The target is an NlpC/P60 domain-containing protein.

Target sequence: MKLTIGERIANAACEWLGTPYQNNAMVKGKGVDCSYLLVAAVVDSGLMNIADFNIENYSNEWHLHRSEEKYLKYVKQVADEVPFDDLRIGDFLLYQYGRCISHGAIYIGNNLVIHAFVDLGVILSSIDDVLFYDAKGKSRLRAVYRFRKGGK

Starting nanobody, numbered sequentially along the chain: QVQLQESGGGLVQPGGSLRLSCAASGFTGVVLSQSWVRQAPGEGREWVSDIKWIGSTTFYADSVKGRFTIARDNVKNTLYLLMDSLKSDDTAVYYCAREEVPLGGRGERIKHWGQGTQVTVSS

This is the structural model for those sequences.
Amino acid sequence: MKLTIGERIANAACEWLGTPYQNNAMVKGKGVDCSYLLVAAVVDSGLMNIADFNIENYSNEWHLHRSEEKYLKYVKQVADEVPFDDLRIGDFLLYQYGRCISHGAIYIGNNLVIHAFVDLGVILSSIDDVLFYDAKGKSRLRAVYRFRKGGK
Amino acid sequence: QVQLQESGGGLVQPGGSLRLSCAASGFTGVVLSQSWVRQAPGEGREWVSDIKWIGSTTFYADSVKGRFTIARDNVKNTLYLLMDSLKSDDTAVYYCAREEVPLGGRGERIKHWGQGTQVTVSS
């Protein structure tokens, strides 16, 4: 059976389960943040090379904005925005915590996402988890993106 | 109680066929993959085949590719290994394994093993 591009991304991301959370890191089993998990999934699936992301060496990442700029920068390099009601395996879900989009997850089907979350590392969560809703019960989801490079 | 129970092993002649089954019960986590692994006498365990949850992608060791087929039945919660064109080198105890992740945990992968079923290929 042939895998879709999104299924390849989702499968690659799942190999990172249990990796501890660490800002500006991308080392399987040792440290990763939510934006670098996206990069790792796309690179590990063979869809892009690390060089294709315009990532400076690790020590130069200090100039990237930690929250709103960093996640969107990497997502927009590789994906196009899609409607919320057309969710597919491998889609990137972007969430707002505070004033701006500052967290993301990868949809893996069956109402589940994989993401790197502070203090928990790379975990699976239900898309309906309280993590993704504010105190008033409103969804924190702001955008969904789908991989486009290399023929989508 | 979580349990994996293999069955379907036996004695066959070279060129014969067998179907192994692995029935699963008591599991509540998210399944990531299911596998067959074998162990010949006096040797370590050798990976045979995997099936991944996402996309139902199958993988085979070079030694069995084209001869063995992994399949699963999610309704019966049973994993299968269809073995064709069996050779004496396929003689081993065959184990099934299942890798899960609990929801709400720290992403820990938990691997469970069955007790094994003997396959003997002898003329």
């Amino acid at each position: 059976m042939k895998l879709t591009i999104g299924e390849r991304i989702a499968n690659a991301a799942c190999e990172w389960l249990g990796t501890p959370y660490q800002n500006n890191a991308m080392v399987k089993g040792k440290g990763v943040d939510c934006s670098y998990l996206l990069v790792a999934a796309v690179v590990d699936s063979g869809l892009m090379n690390i060089a294709d992301f315009n990532i400076e060496n690790y020590s130069n990442e200090w100039h990237l904005h930690r929250s709103e700029e960093k996640y969107l920068k990497y997502v927009k390099q590789v994906a196009d925005e899609v409607p919320f009601d057309d969710l597919r395996i491998g889609d990137f879900l972007l969430y707002q915590y505070g004033r701006c989009i500052s967290h993301g997850a990868i949809y893996i089907g069956n109402n589940l996402v994989i993401h790197a979350f502070v203090d928990l590392g790379v975990i699976l969560s239900s898309i309906d988890d309280v993590l993704f809703y504010d105190a008033k019960g409103k969804s924190r989801l702001r955008a969904v993106y789908r991989f486009r490079k290399g023929g989508k | 109680q979580v349990q994996l129970q293999e069955s379907g092993g036996g004695l066959v002649q070279p060129g014969g066929s067998l179907r192994l089954s692995c029935a699963a019960s008591g599991f509540t986590g998210v399944v990531l993959s299911q596998s067959w692994v074998r162990q010949a006498p006096g040797e370590g365990r050798e990976w045979v085949s995997d099936i991944k949850w996402i996309g139902s992608t199958t993988f085979y060791a070079d030694s069995v590719k084209g001869r063995f087929t992994i399949a699963r039945d999610n309704v019966k919660n049973t994993l299968y290994l269809l073995m064709d064109s069996l050779k004496s080198d396929d003689t081993a105890v065959y184990y099934c394994a299942r890798e899960e992740v609990p929801l709400g945990g720290r992403g820990e992968r938990i691997k469970h093993w069955g007790q094994g079923t003997q396959v003997t290929v002898s003329s």

Every structure and binding outcome described here is a computer prediction rather than a measurement.

## Round 1: position 57

The binder's T57, in CDR2, rests against target L3. What happens with a change of T to A at position 57?

The change is predicted to improve binding, and this variant becomes the incumbent. A57 still touches target L3, while binder R109 gains contact with target L17 and loses a hydrogen bond to the backbone of target C14. A methyl group seems sufficient beside the leucine, though the gain could also come from the shift at R109.

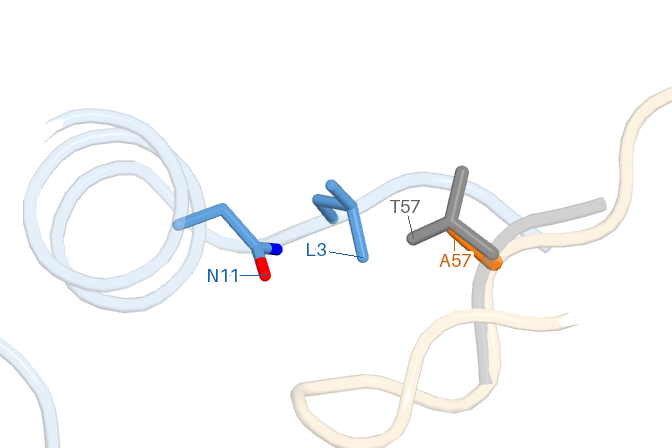
T to A at position 57, with the old side chain in gray, the new one in orange and target L3 and N11 in blue. Throughout, dashed lines are the polar contacts of just the one model drawn; some don't hold up in repeat predictions, and the text doesn't count them.

## Round 2: position 34

Q34, in the binder's CDR1, has no lasting contact with the target. Does Q to M at position 34 make a difference?

It does: methionine is predicted to stabilize the complex and is carried forward. M34 makes no consistent target contact either, so contacts do not explain the gain.

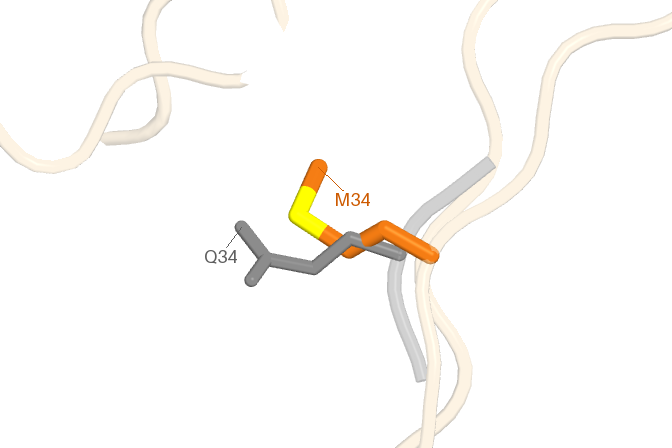
Q to M at position 34, with no target residue near enough to draw.

## Round 3: position 32

Binder L32, also in CDR1, lies against target L17. How does L to H at position 32 fare?

This variant is predicted to bind more weakly than the incumbent, so leucine stays. H32 has no stable contact with the target. The likely cost is the loss of a hydrophobic pairing between two leucines, which the flatter, more polar histidine does not reproduce.

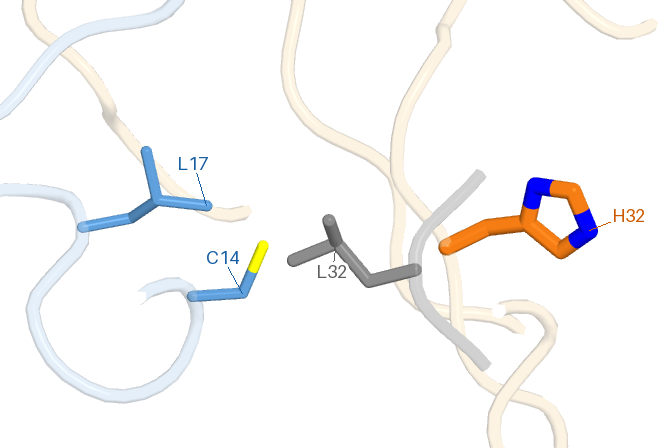
L to H at position 32, shown with target C14 and L17.

## Round 4: position 56

The binder's S56 sits in CDR2 without a regular partner on the target. What follows from S to D at position 56?

Predicted binding is about the same, and the incumbent stands. D56 now touches target M1, but a charged side chain probably gains little from lying against a methionine at the end of the chain.

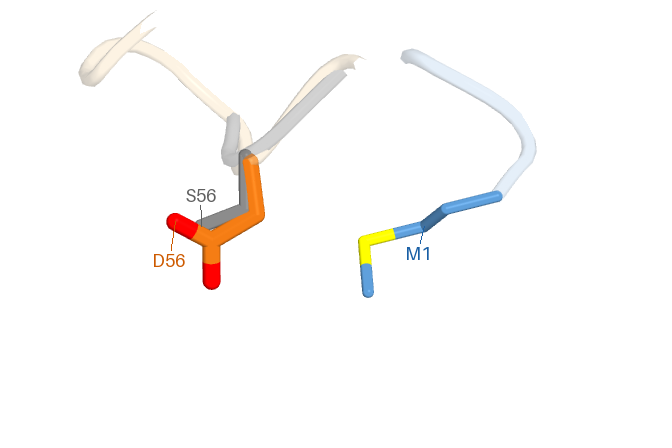
S to D at position 56, shown with target M1.

## Round 5: position 106

In CDR3, binder R106 forms a hydrogen bond to the backbone of target D119. What does R to Y at position 106 do?

It leaves the predicted stability of the complex essentially unchanged and is not kept. Y106 gives up the hydrogen bond and leans on target L120. The new nonpolar contact may offset the lost polar one, or neither may contribute much.

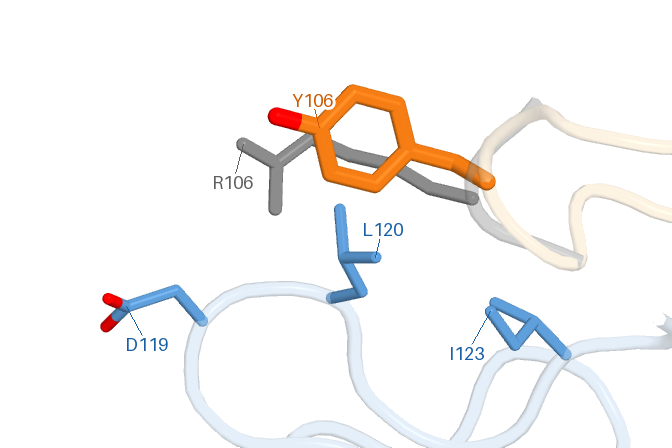
R to Y at position 106, shown with target D119, L120 and I123.

## Round 6: position 52

K52, in the binder's CDR2, forms a salt bridge with target E15. How does the complex respond to K to T at position 52?

The change is predicted to destabilize it severely, and lysine remains. The variant cannot be placed reliably on the target, so its contacts are unknown. Threonine is short and uncharged, which suggests that losing the salt bridge is the problem.

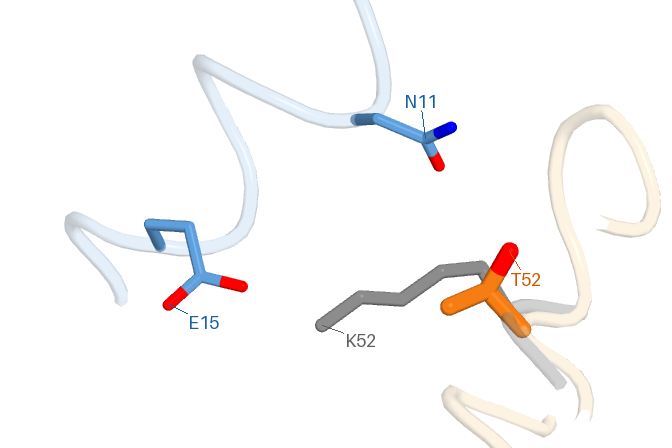
K to T at position 52, shown with target N11 and E15.

## Round 7: position 52

Leucine is hydrophobic, like the stem of the binder lysine that pairs with target E15. What comes of K to L at position 52?

Binding is predicted to be far weaker than the incumbent's, and the change is dropped. Again no trustworthy bound arrangement emerges. Nonpolar bulk apparently cannot replace the charged tip of lysine.

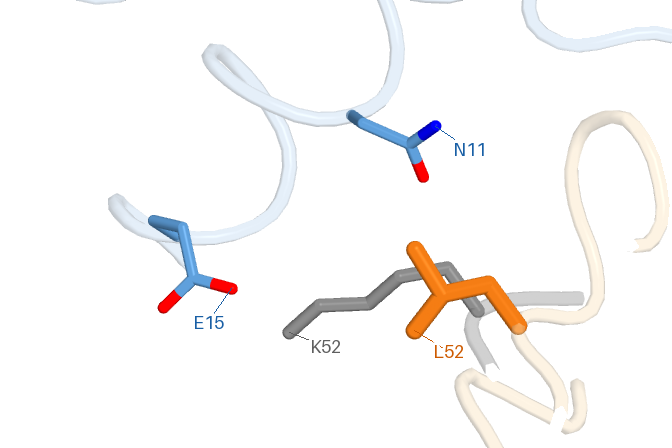
K to L at position 52, shown with target N11 and E15.

## Round 8: position 106

Binder R106 still donates its hydrogen bond to the backbone of target D119. What about R to K at position 106, which swaps one positive side chain for another?

Predicted binding holds level, so the incumbent keeps arginine. K106 only grazes target G18, D119, L120, V122 and I123. Since both lysine and tyrosine forgo the hydrogen bond without a clear penalty, that bond probably matters little.

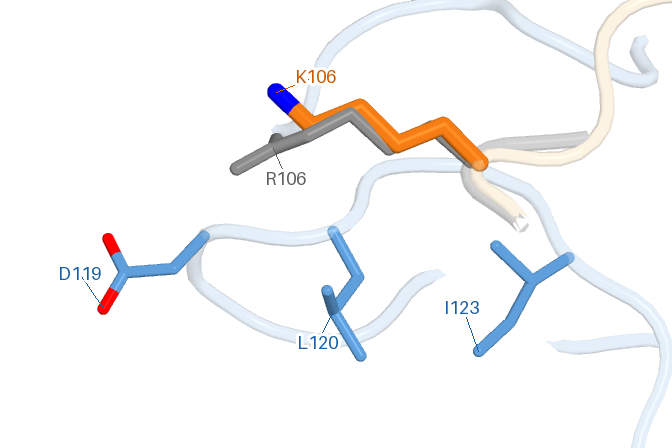
R to K at position 106, shown with target D119, L120 and I123.

## Round 9: position 58

The binder's T58, in CDR2, makes no persistent target contact. Does T to V at position 58 alter the prediction?

Not appreciably: the variant is predicted to bind about as tightly as the incumbent and is set aside. V58 also lacks a steady partner, so exchanging a hydroxyl for a methyl group likely leaves the interface as it was.

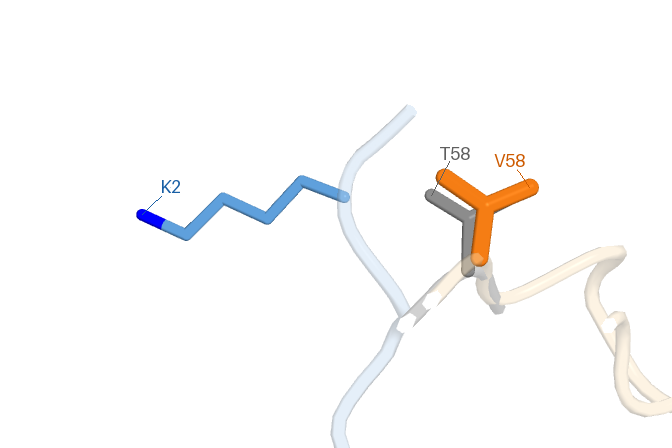
T to V at position 58, shown with target K2.

## Round 10: position 52

The incumbent retains the salt bridge from its K52 to target E15. How does an aromatic ring do here, with K to F at position 52?

Phenylalanine is predicted to impair binding greatly and is not adopted. There is no dependable bound structure to inspect. Small polar, aliphatic and aromatic replacements all fare alike, pointing to the positive charge they all lack.

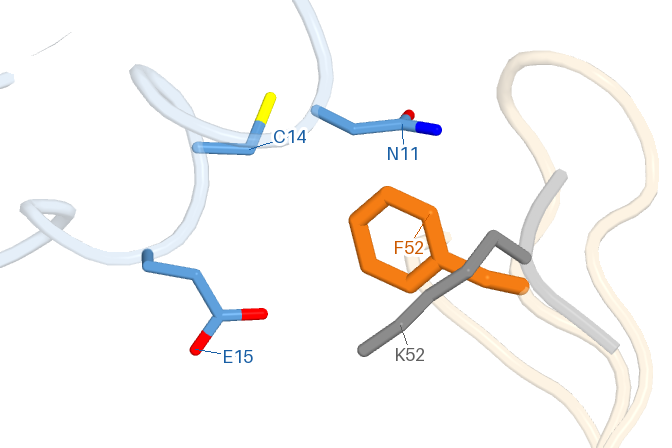
K to F at position 52, shown with target N11, C14 and E15.

## Round 11: position 29

Binder G29 lies in CDR1 and does not consistently touch the target. What is the effect of G to N at position 29?

The variant is predicted to bind more tightly and becomes the incumbent, with N29 joining M34 and A57. N29 finds no lasting target partner, and binder R109 loses its contact with target L17. These contacts do not account for the gain, though replacing a flexible glycine might steady the loop.

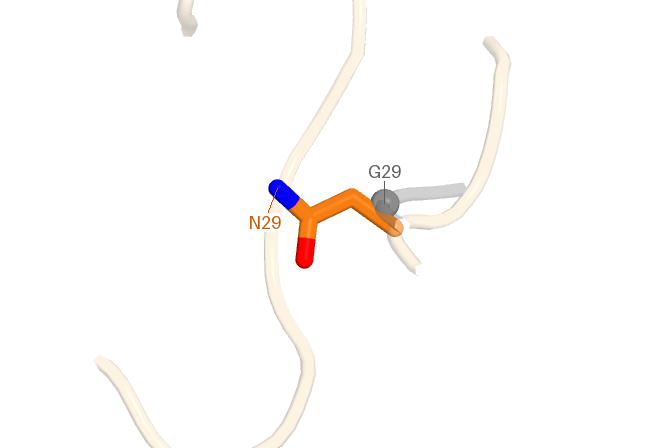
G to N at position 29, with no target residue near enough to draw.

## Round 12: position 110

I110, in the binder's CDR3, has no sustained contact with the target. Where does I to N at position 110 lead?

It is predicted to destabilize the complex, so isoleucine stays. N110 has no steady target contact either. Elsewhere, binder G104 gains a backbone hydrogen bond with target L124, and binder R109 loses its hydrogen bond to the backbone of target E15. Isoleucine may help hold the loop in a shape that positions its neighbor R109.

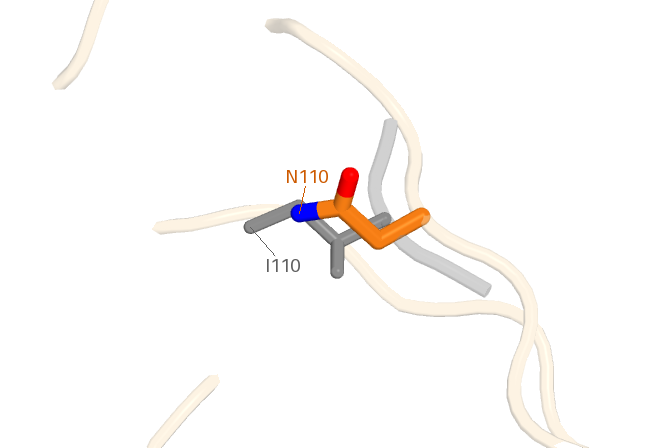
I to N at position 110, with no target residue near enough to draw.

## Round 13: position 107

Binder G107, in CDR3, shares a backbone-to-backbone hydrogen bond with target G18. What results from G to P at position 107?

The variant is predicted to bind much more weakly, and glycine is retained. P107 presses against target G18 and I123, and binder G104 gains the backbone bond with target L124, but the bond to target G18 is gone. Proline has no amide hydrogen to donate and restricts backbone shape, either of which could explain the loss.

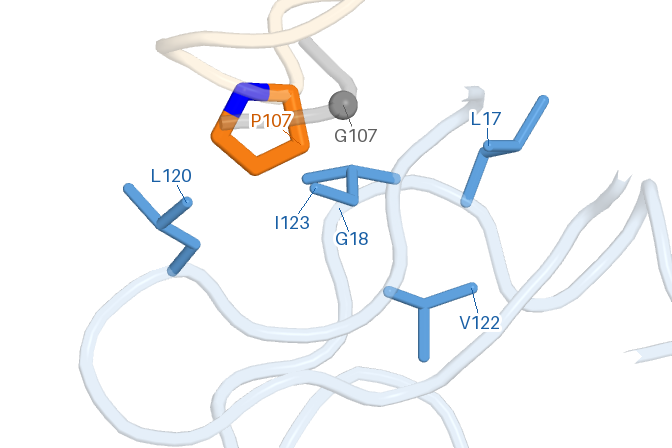
G to P at position 107, shown with target L17, G18, L120, V122 and I123.

## Round 14: position 54

In CDR2, binder I54 nestles among target E7, A10, N11 and I108, and its backbone forms a hydrogen bond to N11. How does I to Q at position 54 turn out?

The change is predicted to impair binding sharply and is discarded. Q54 preserves the backbone bond but loses the side-chain packing. This patch appears to suit a branched hydrophobic group much better than a flexible polar one.

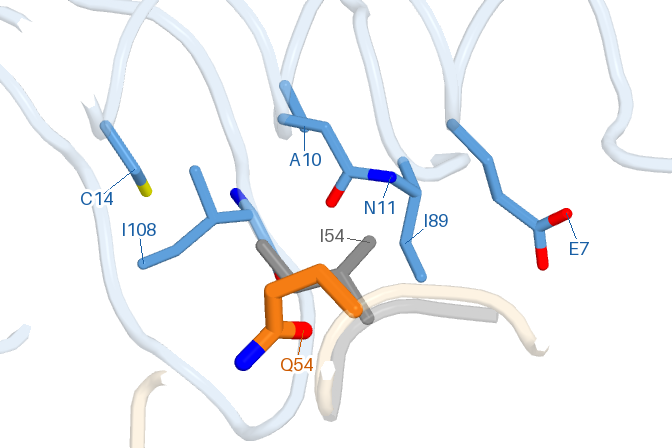
I to Q at position 54, shown with target E7, A10, N11, C14, I89 and I108.

## Round 15: position 103

The binder's L103, in CDR3, sits against target L112, L124 and S125. What happens with L to V at position 103?

Little changes in predicted binding, and the incumbent stands. V103 touches target L112 and S125 but no longer L124, which instead forms a backbone hydrogen bond with binder G104. The shorter side chain seems to preserve enough packing, perhaps helped by that bond.

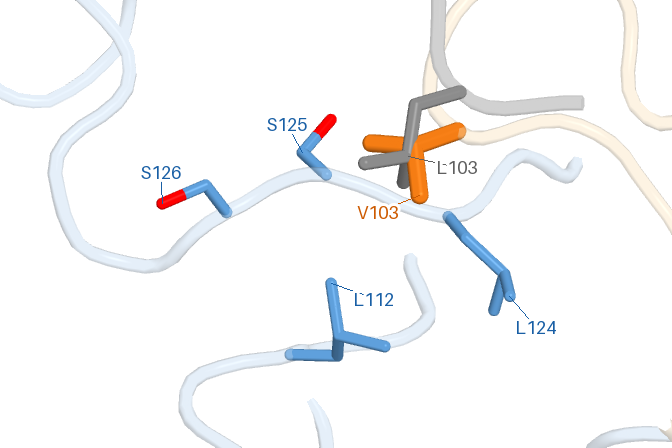
L to V at position 103, shown with target L112, L124, S125 and S126.

## What the target wants

The best design overall combines G to N at position 29, Q to M at position 34 and T to A at position 57. It is predicted to bind far more tightly than the starting nanobody, and its interface is modelled with confidence.

Final sequence: QVQLQESGGGLVQPGGSLRLSCAASGFTNVVLSMSWVRQAPGEGREWVSDIKWIGSATFYADSVKGRFTIARDNVKNTLYLLMDSLKSDDTAVYYCAREEVPLGGRGERIKHWGQGTQVTVSS

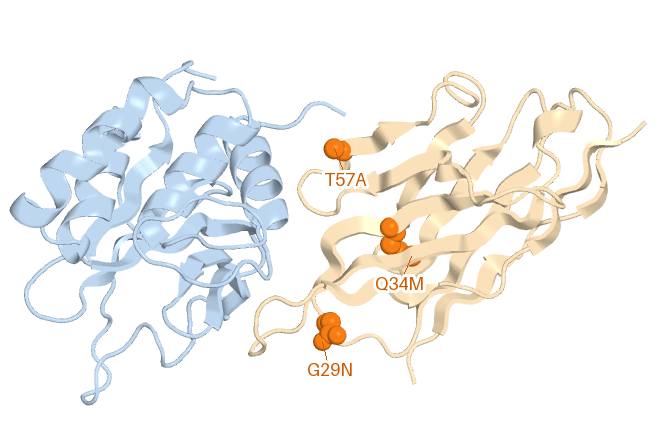
The final complex, with the target in pale blue, the binder in pale orange and side chains that differ from the start as orange spheres.

The predictions most strongly favor three binder features: a positive lysine at 52 to pair with target E15, a hydrophobic isoleucine at 54 to pack beside target A10 and I108, and a glycine at 107 whose backbone bonds to target G18. They also favor leucine at 32 against target L17 and a small alanine at 57 against target L3.

Binder V30, V101 and L103 cover the nonpolar surface formed by target L17, L112 and L124, while binder R109 also forms a salt bridge with target E15. Of these binder positions, only 103 is varied, and it tolerates valine. Positions 56, 58 and 106 likewise accept the replacements tried. N29, M34 and I110 are preferred despite having no steady target contact, so binder residues outside the interface deserve attention too.

The predictions argue against removing the charge at binder position 52, putting polar side chains at 32, 54 or 110, and placing proline at 107.